Interviewer: The target is the IPTL-CTERM protein sorting domain-containing protein from Comamonas serinivorans.

Target sequence: MVALWAGQAMADVVLTAHLAPPTQPWYVNDTHDFAITVTNSGTDPSPAGASVYIAVPLETELVTPLPHGCVARPSALVQYVDCPVPVTAAGASTTLTLPATGLLVYEPPGNGMDLRVITQFSYDNGSGAVQQFPATYIGGPFYIVARPTQPVGTVAPVPTLGGWALGLLGASLAALGLRRKRQAA

Starting nanobody, numbered sequentially: QVQLQESGGGLVQAGGSLRLSCAASGNFRVILAMGWYRQAPGKEREFVASITYSGRTEYADSVKGRFTISRDNAKNTVYLQMNSLKPEDTAVYYCAVAARLRGSSGTSKIYWGQGTQVTVSS

Here is the predicted structure of the unmutated complex.
């Protein structure tokens, strides 16, 4: 019976997401990219009309207008967008790049909480009906950090500041260039 | 732990105005986002307005142009100025916040107020 072919098609399309780590360091008020790569590990091209629901951490703010045909989802307390997923051939990948501004310092101690992106796909995997797939946390760890400040008023150097103090000064000067680069993007 | 204290509800005639306030206190590092929902009798709770830490706002279509959300980050307080009120705005209004707790390594958490009644008479 033709109906038995629907069961065979249920795994023909398998969409997953991977987040490339945003460029570090990510200083507060700078814009960096969430580069979300969608991979089809199934045996068939993904269908037209596939979509991905993306939620990003509230310590960031997505830059508008949104690229890739993404649309903001109304929400009081979560930063959500719905993005169309282009038809993606079997074994191929496509990348959705969402620029975001770092709003708040996020430097948890050790390997504490990282800033992650949540994705949830909606597509027909070959079953004959569009399905919602479980949300996946992708990427991490990455941090949003304060810009370095120059030491002020220190007469005797503290040994623990030697390498760090020089690095922080260098990062401050480089940050002026990053702001101009971020502005040009 | 975050506590929300709502105020400013009441009875008002159609065309009138009210200002709701909600102050957050507790063991949080930062209030990431703040907003208002409402629930009329027999209906589901619906989104009204939100404001991010940076001040970016969103509004439900039914309230755009009439309601204004704002926040005072120093007081961790969100406000909802409601102008040109209609009987269909009658509802319990709930404050909600997304907060990052001090010492927490988990995701941000959502906290809800107890609600304040707004009644708009025709």
């Amino acid at each position: 019976m033709v109906a038995l072919w629907a069961g065979q098609a249920m795994a023909d399309v398998v969409l997953t997401a991977h987040l490339a780590p945003p460029t570090q360091p990510w200083y507060v008020n700078d814009t960096h990219d969430f580069a979300i790569t969608v991979t089809n590990s199934g045996t068939d091209p993904s269908p037209a009309g596939a979509s991905v629901y993306i939620a990003v951490p509230l310590e960031t703010e997505l830059v508008t207008p949104l690229p890739h045909g993404c649309v903001a989802r109304p929400s009081a307390l979560v930063q959500y967008v719905d993005c169309p997923v282009p038809v993606t051939a079997a074994g191929a990948s496509t990348t959705l790049t969402l620029p975001a501004t770092g709003l708040l310092v996020y430097e948890p101690p050790g390997n504490g909480m990282d800033l992650r992106v949540i994705t949830q796909f909606s597509y027909d995997n070959g079953s004959g009906a569009v399905q919602q797939f479980p949300a996946t946390y992708i990427g991490g760890p990455f941090y949003i950090v304060a810009r370095p400040t120059q030491p002020v008023g220190t007469v005797a150097p503290v040994p623990t500041l030697g390498g760090w103090a020089l690095g922080l000064l260098g990062a401050s000067l480089a940050a002026l260039g990053l702001r101009r680069k971020r502005q040009a993007a | 732990q975050v506590q929300l204290q709502e105020s400013g509800g009441g009875l008002v005639q159609a065309g009138g105005s009210l200002r709701l306030s909600c102050a957050a206190s507790g063991n949080f590092r930062v209030i990431l986002a703040m907003g208002w929902y409402r629930q009329a009798p027999g209906k589901e709770r619906e989104f009204v307005a939100s404001i991010t830490y940076s001040g970016r706002t969103e509004y439900a279509d039914s309230v755009k142009g009439r309601f204004t959300i704002s926040r005072d980050n120093a007081k961790n307080t969100v406000y909802l100025q409601m102008n040109s009120l209609k009987p269909e705005d009658t509802a319990v209004y709930y404050c909600a916040v997304a907060a990052r707790l001090r010492g927490s390594s988990g995701t941000s958490k959502i906290y809800w107020g107890q609600g304040t009644q707004v009644t708009v008479s025709s």

Designer: Every structure and outcome here is computed, with no binding measured.

Interviewer: What does Val30→Ile + Ala33→Pro + Tyr53→Leu do to the nanobody?

Designer: In the parent, Val30 and Tyr53 rest on target Leu104, and Ala33 on target Leu77. The combination is predicted to be strongly deleterious. No reliable pose emerges, so the cause is unclear, and the starting design stays.

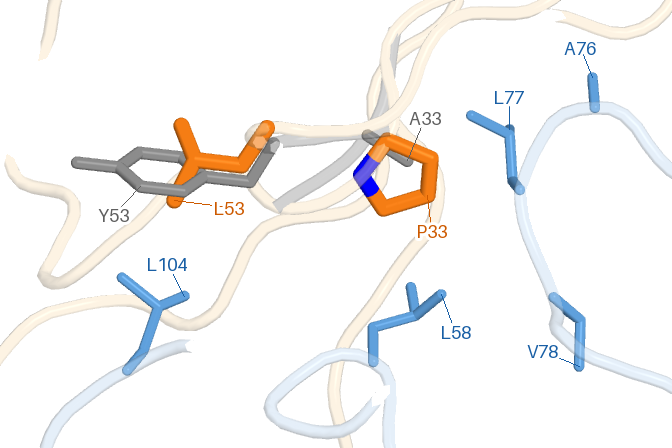
Ala33→Pro and Tyr53→Leu on the parent's pose near target Leu77 and Leu104, with old side chains gray, new ones orange and target residues blue. Throughout, dashed lines are the polar contacts of just the one model drawn; the text follows the consensus of the predictions, so the two can differ.

Interviewer: How about Thr52→Val + Gly106→Ala?

Designer: Thr52 grazes target Glu61, and Gly106 target Met113. The variant is predicted to be neutral and is not kept. Ala106 meets target Asp114, but Val52 finds no stable partner and binder Val30 leaves target Leu104. Gains and losses may cancel.

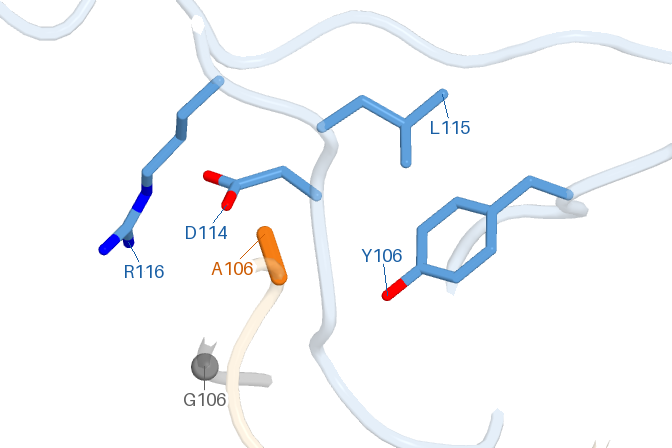
Gly106→Ala near target Asp114 and Leu115, with the parent laid onto the new pose.

Interviewer: And Ala33→Leu + Arg100→Val?

Designer: Ala33 touches target Leu77, while Arg100 forms a salt bridge with target Glu59 and lies against Tyr106 and Met113. The modelled interface deteriorates, so the parent stays. The binder shifts, Leu33 holds no steady contact, and Val100 only brushes target Leu58. Losing the charge pair is a plausible cost.

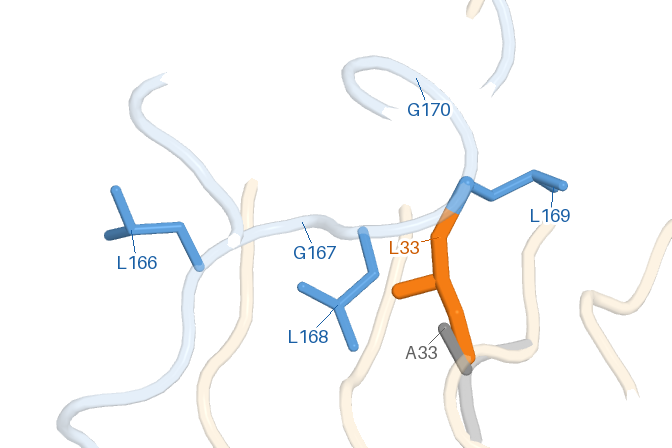
Ala33→Leu with target Leu166 through Gly170, the parent laid onto the new pose.

Interviewer: What happens with Ala33→Met + Ser50→Thr?

Designer: Ala33 sits against target Leu77, and Ser50 against target Ala76. This variant is expected to be a stronger binder and becomes the parent. In a shifted pose, Met33 reaches both Leu58 and Leu77 of the target, while Thr50 makes only glancing contacts. A flexible hydrophobic chain may suit those leucines, though its effect is not isolated.

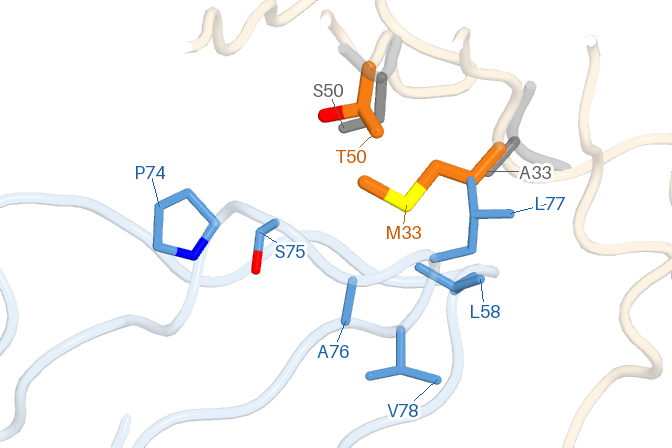
Ala33→Met and Ser50→Thr beside target Leu58 and Pro74 through Val78.

Interviewer: Where does Tyr53→Gly + Ala98→Leu + Gly106→Ser lead?

Designer: Tyr53 lies on target Leu104. Ala98 skims the target's Leu58 and Leu77, and Gly106 its Asp114 and Tyr137. The variant is far inferior by the score and is dropped. It has no trustworthy pose, though stripping away an aromatic contact or crowding position 98 could be responsible.

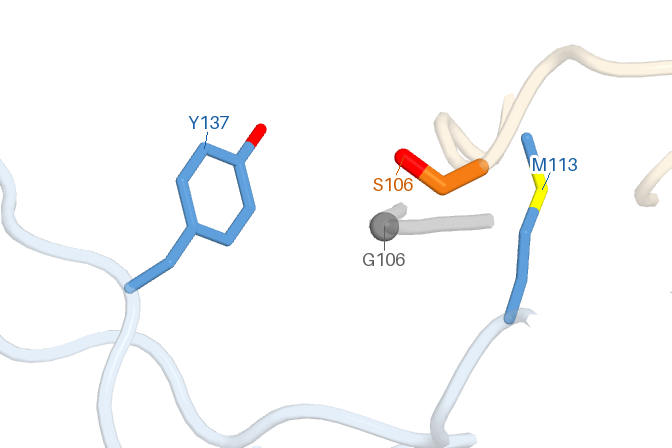
Gly106→Ser on the parent's pose near target Met113 and Tyr137.

Interviewer: What about Ser54→His + Arg56→Tyr + Ala98→Tyr?

Designer: Ser54 hydrogen-bonds to target Glu61 and touches Leu103. Arg56 forms a salt bridge with that glutamate and bonds to the target's Leu62 backbone, while Ala98 lightly meets its Leu58 and Leu77. These mutations are expected to hurt badly and are discarded. The pose is too uncertain to read, but replacing both partners of Glu61 with bulky rings may matter.

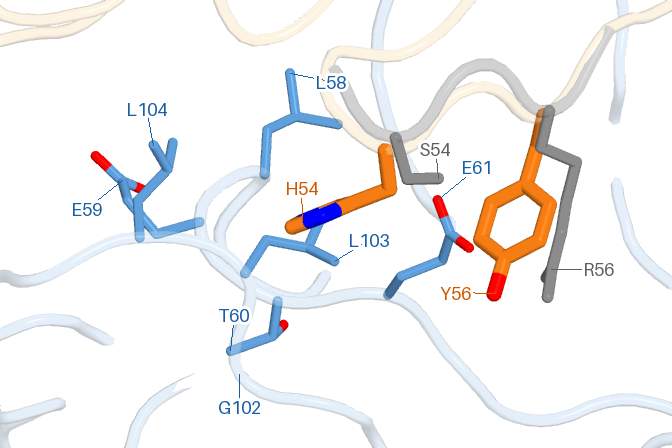
Ser54→His and Arg56→Tyr on the parent's pose around target Glu61 and Leu103.

Interviewer: How does Arg29→Lys + Ser105→Gly + Ile110→Asp fare?

Designer: Arg29 bonds to the backbone of target Val105 and touches Tyr106. Ser105 contacts target Met113, and Ile110 target Leu77. The modelled interface improves, making this the parent. Lys29 and Gly105 keep only faint contacts, and Asp110 still meets Leu77. As the pose shifts, binder Tyr37 and Thr50 gain hydrogen bonds to the target backbone at Ala76 and Ser75, respectively, and Met33 adds Ala76. The benefit may come indirectly, through better seating on that loop.

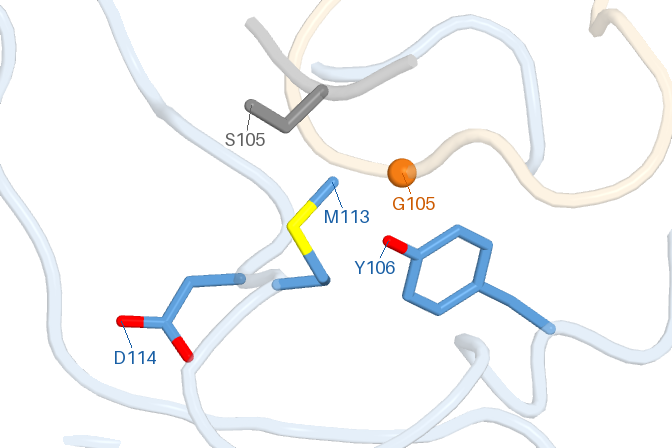
Ser105→Gly near target Tyr106, Met113 and Asp114.

Interviewer: What comes of Ser54→Leu + Ser104→Asn?

Designer: Ser54 bonds to target Glu61 and touches Leu103, while Ser104 grazes target Pro109. A much weaker binder is expected, so the parent stands. Leu54 lies against both of the serine's partners, and Asn104 has no lasting contact. Leucine cannot donate a side-chain hydrogen bond, which probably leaves the carboxylate less well satisfied.

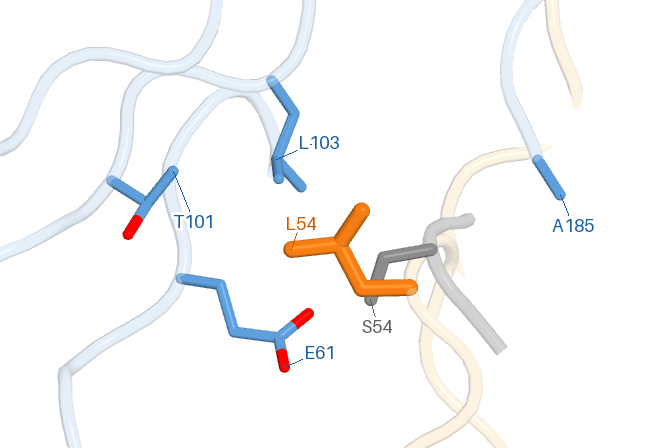
Ser54→Leu beside target Glu61, Thr101 and Leu103.

Interviewer: And Gly35→Arg + Gly103→Phe?

Designer: Both glycines make slight contact, Gly35 with target Ala76 and Gly103 with target Pro109. The modelled interface deteriorates sharply, and neither mutation is kept. Arg35 just reaches target Ser75, and Phe103 finds no steady partner. The binder moves, and its Tyr37 and Thr50 lose Ala76, suggesting that added bulk unseats the target loop.

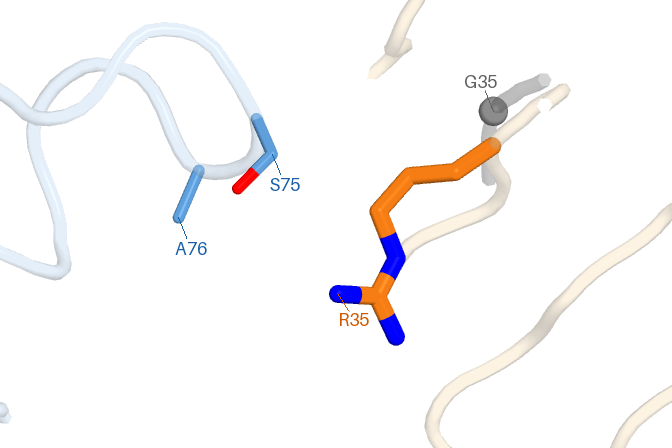
Gly35→Arg next to target Ser75 and Ala76.

Interviewer: What does Met33→Ile + Thr107→Lys do?

Designer: Met33 spans target Leu58, Ala76 and Leu77, whereas Thr107 has no regular partner. The pair is predicted to be highly deleterious and is set aside. Lys107 gains target Met113, and Ile33 keeps the leucines but misses Ala76. Binder Thr50 also loses target Ser75 and Ala76. A shorter, branched side chain at 33 may support that loop less well.

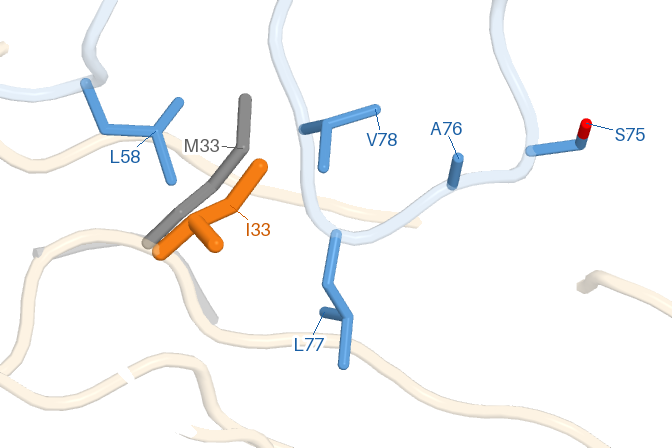
Met33→Ile among target Leu58, Ala76 and Leu77.

Interviewer: How about Lys29→Met + Met33→Arg + Ala98→Val?

Designer: Lys29 brushes target Val105, Met33 covers target Leu58, Ala76 and Leu77, and Ala98 touches that same Leu77. By the score this is far inferior, so the parent remains. Met29 grazes target Tyr106. Arg33 and Val98 each contact both leucines, and Arg33 bonds to the Ala76 backbone. Yet binder Thr50 again loses the loop, and a charge among leucines could be costly.

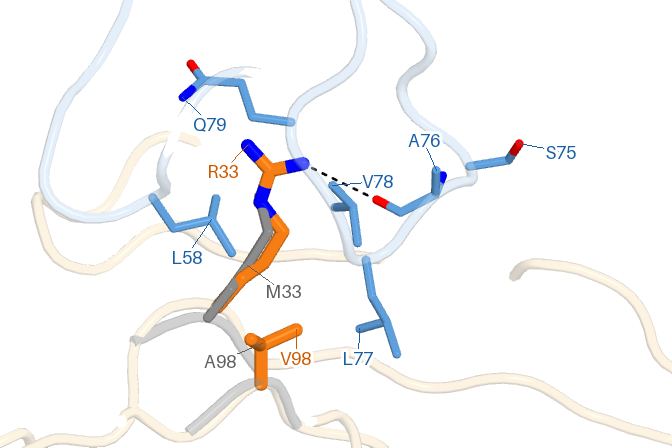
Met33→Arg and Ala98→Val near target Leu58, Ala76 and Leu77.

Interviewer: What follows from Ser54→Arg + Asp110→Pro?

Designer: Ser54 engages target Glu61 and Leu103, and Asp110 lies against target Leu77. The mutations are expected to hurt considerably and are not adopted. Arg54 keeps Leu103 but bonds to target Asn29 instead of Glu61, perhaps being too long for the serine's role. Pro110 retains Leu77, but binder Gly106 loses a backbone hydrogen bond to target Tyr106, possibly because proline constrains CDR3.

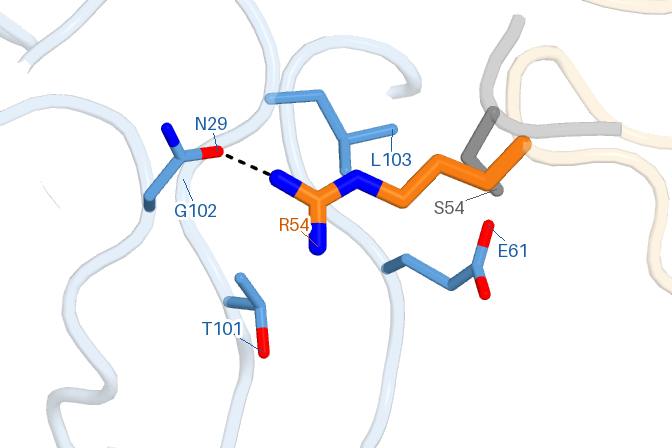
Ser54→Arg near target Asn29, Glu61 and Leu103.

Interviewer: And Arg100→Ile + Gly103→Ile?

Designer: Arg100 pairs with target Glu59, and Gly103 skims target Pro109. Predicted binding is much weaker, leaving the parent in place. Ile100 hardly reaches Glu59, Ile103 has no stable contact, and binder Gly106 again loses its bond to target Tyr106. As with valine at 100, the missing salt bridge is a likely contributor.

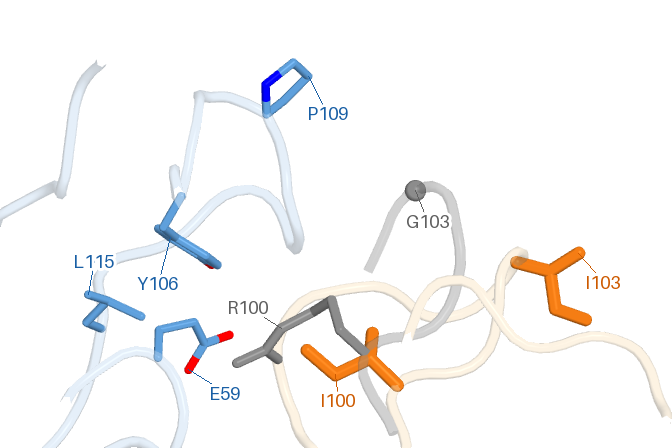
Arg100→Ile and Gly103→Ile near target Glu59, Tyr106 and Pro109.

Interviewer: What happens with Thr50→Ser + Glu58→Met?

Designer: Thr50 bonds to the backbone of target Ser75 and touches Ser75 and Ala76. Binder Glu58 has no consistent partner. The pair is predicted to be beneficial and is carried forward. Ser50 preserves the hydrogen bond and the Ala76 contact, while Met58 lies along target Ala72, Arg73 and Pro74. Extending the nonpolar contact along this loop is the likeliest explanation.

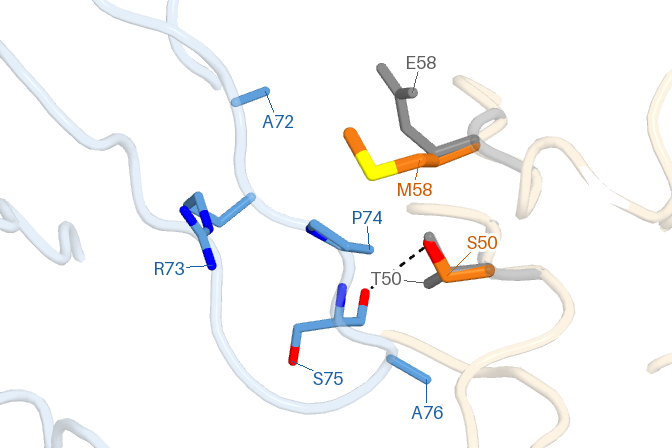
Thr50→Ser and Glu58→Met along target Ala72 through Ala76, with the parent laid onto the new pose.

Interviewer: How does Ala96→Ile + Ser104→Asn compare?

Designer: Ala96 contacts target Leu77, and Ser104 just reaches target Pro109. The variant is inferior by the score and is not retained. Ile96 still meets Leu77 and Asn104 grazes target Tyr106, but binder Trp112 loses Leu77. The larger residue at 96 may simply displace a useful neighbor.

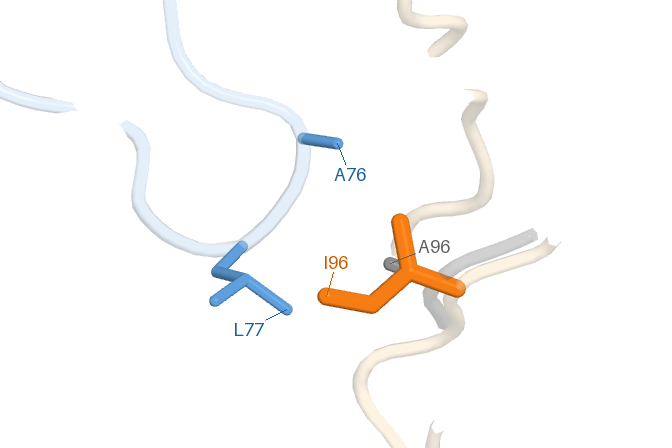
Ala96→Ile beside target Ala76 and Leu77.

Interviewer: What about Leu32→Phe + Arg56→Asn + Ala98→Tyr?

Designer: Leu32 rests on target Leu58 and Glu59, Arg56 holds target Glu61 and the Leu62 backbone, and Ala98 touches target Leu77. The modelled interface deteriorates greatly, so the parent stays. Phe32 adds target Leu104 and Tyr98 adds target Leu58, but the pose shifts and binder Ala96 loses Leu77. Asn56 offers only a hydrogen bond to Glu61. The extra packing apparently cannot offset the lost salt bridge and altered fit.

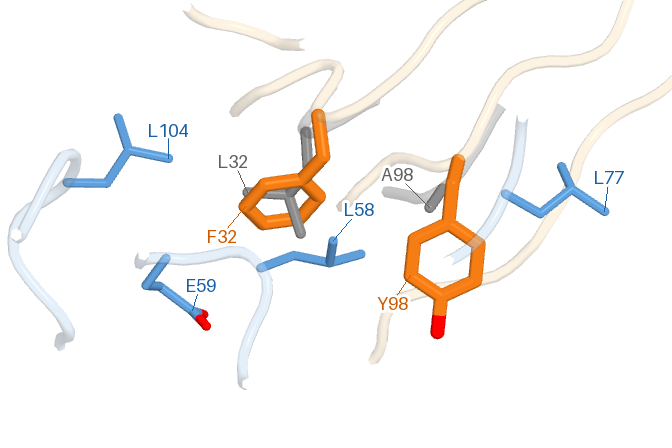
Leu32→Phe and Ala98→Tyr near target Leu58, Glu59, Leu77 and Leu104.

Interviewer: And Thr107→Leu + Asp110→Ile?

Designer: Thr107 brushes target Tyr137, and Asp110 contacts target Leu77. This is expected to be a weaker binder and is dropped. Leu107 meets target Ile118 and Tyr137, Ile110 keeps Leu77, and binder Met58 loses target Ala72. Those contacts do not readily explain the decline.

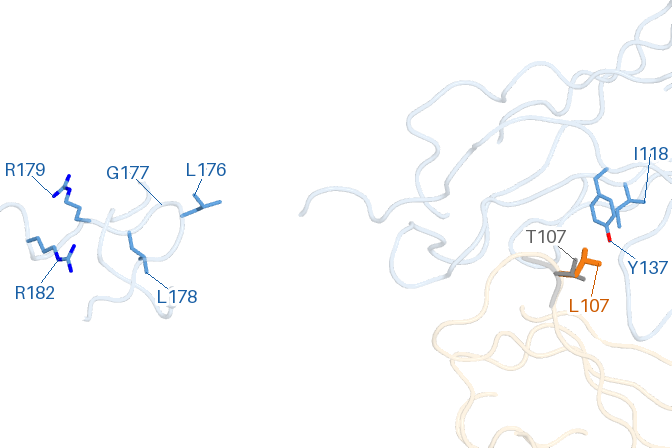
Thr107→Leu near target Ile118 and Tyr137.

Interviewer: Which design comes out best overall?

Designer: The one carrying Arg29→Lys + Ala33→Met + Glu58→Met + Ser105→Gly + Ile110→Asp, with position 50 back to serine. It is far superior to the start by the score, and its interface is predicted with confidence.

Final sequence: QVQLQESGGGLVQAGGSLRLSCAASGNFKVILMMGWYRQAPGKEREFVASITYSGRTMYADSVKGRFTISRDNAKNTVYLQMNSLKPEDTAVYYCAVAARLRGSGGTSKDYWGQGTQVTVSS

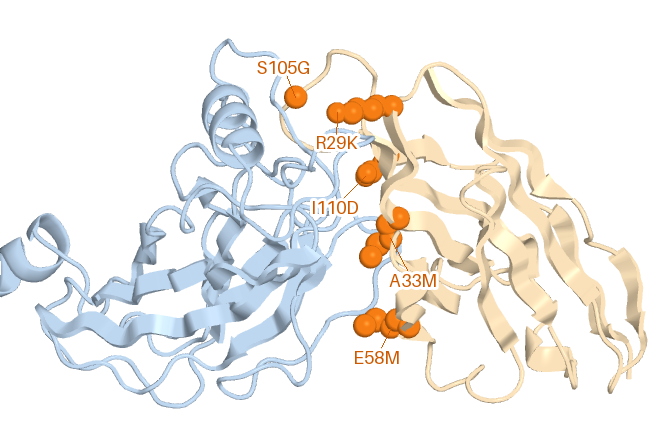
The final complex, with the target pale blue, the binder pale orange and side chains that differ from the start as orange spheres.

Interviewer: What does this target want from a binder?

Designer: The predictions favor a close fit around the target's loop from Ala72 to Leu77. Binder Met58 covers its beginning, Tyr37 and a small hydroxyl residue at 50 bond to its backbone, and Phe47 lies alongside. Binder Met33, Ala96, Ala98, Asp110 and Trp112 gather around target Leu77, with methionine at 33 also reaching target Leu58.

They also favor polar partners for the target's glutamates: binder Arg100 for Glu59, and Thr52, Ser54 and Arg56 for Glu61. Nonpolar contact comes from binder Leu32 on target Leu58, and from Val30 and Tyr53 on target Leu104.

The predictions disfavor replacing Arg56, Arg100 or Tyr53, or enlarging binder positions 35, 54, 96, 98 and 103. Every variant combines mutations, so these individual preferences remain inferences.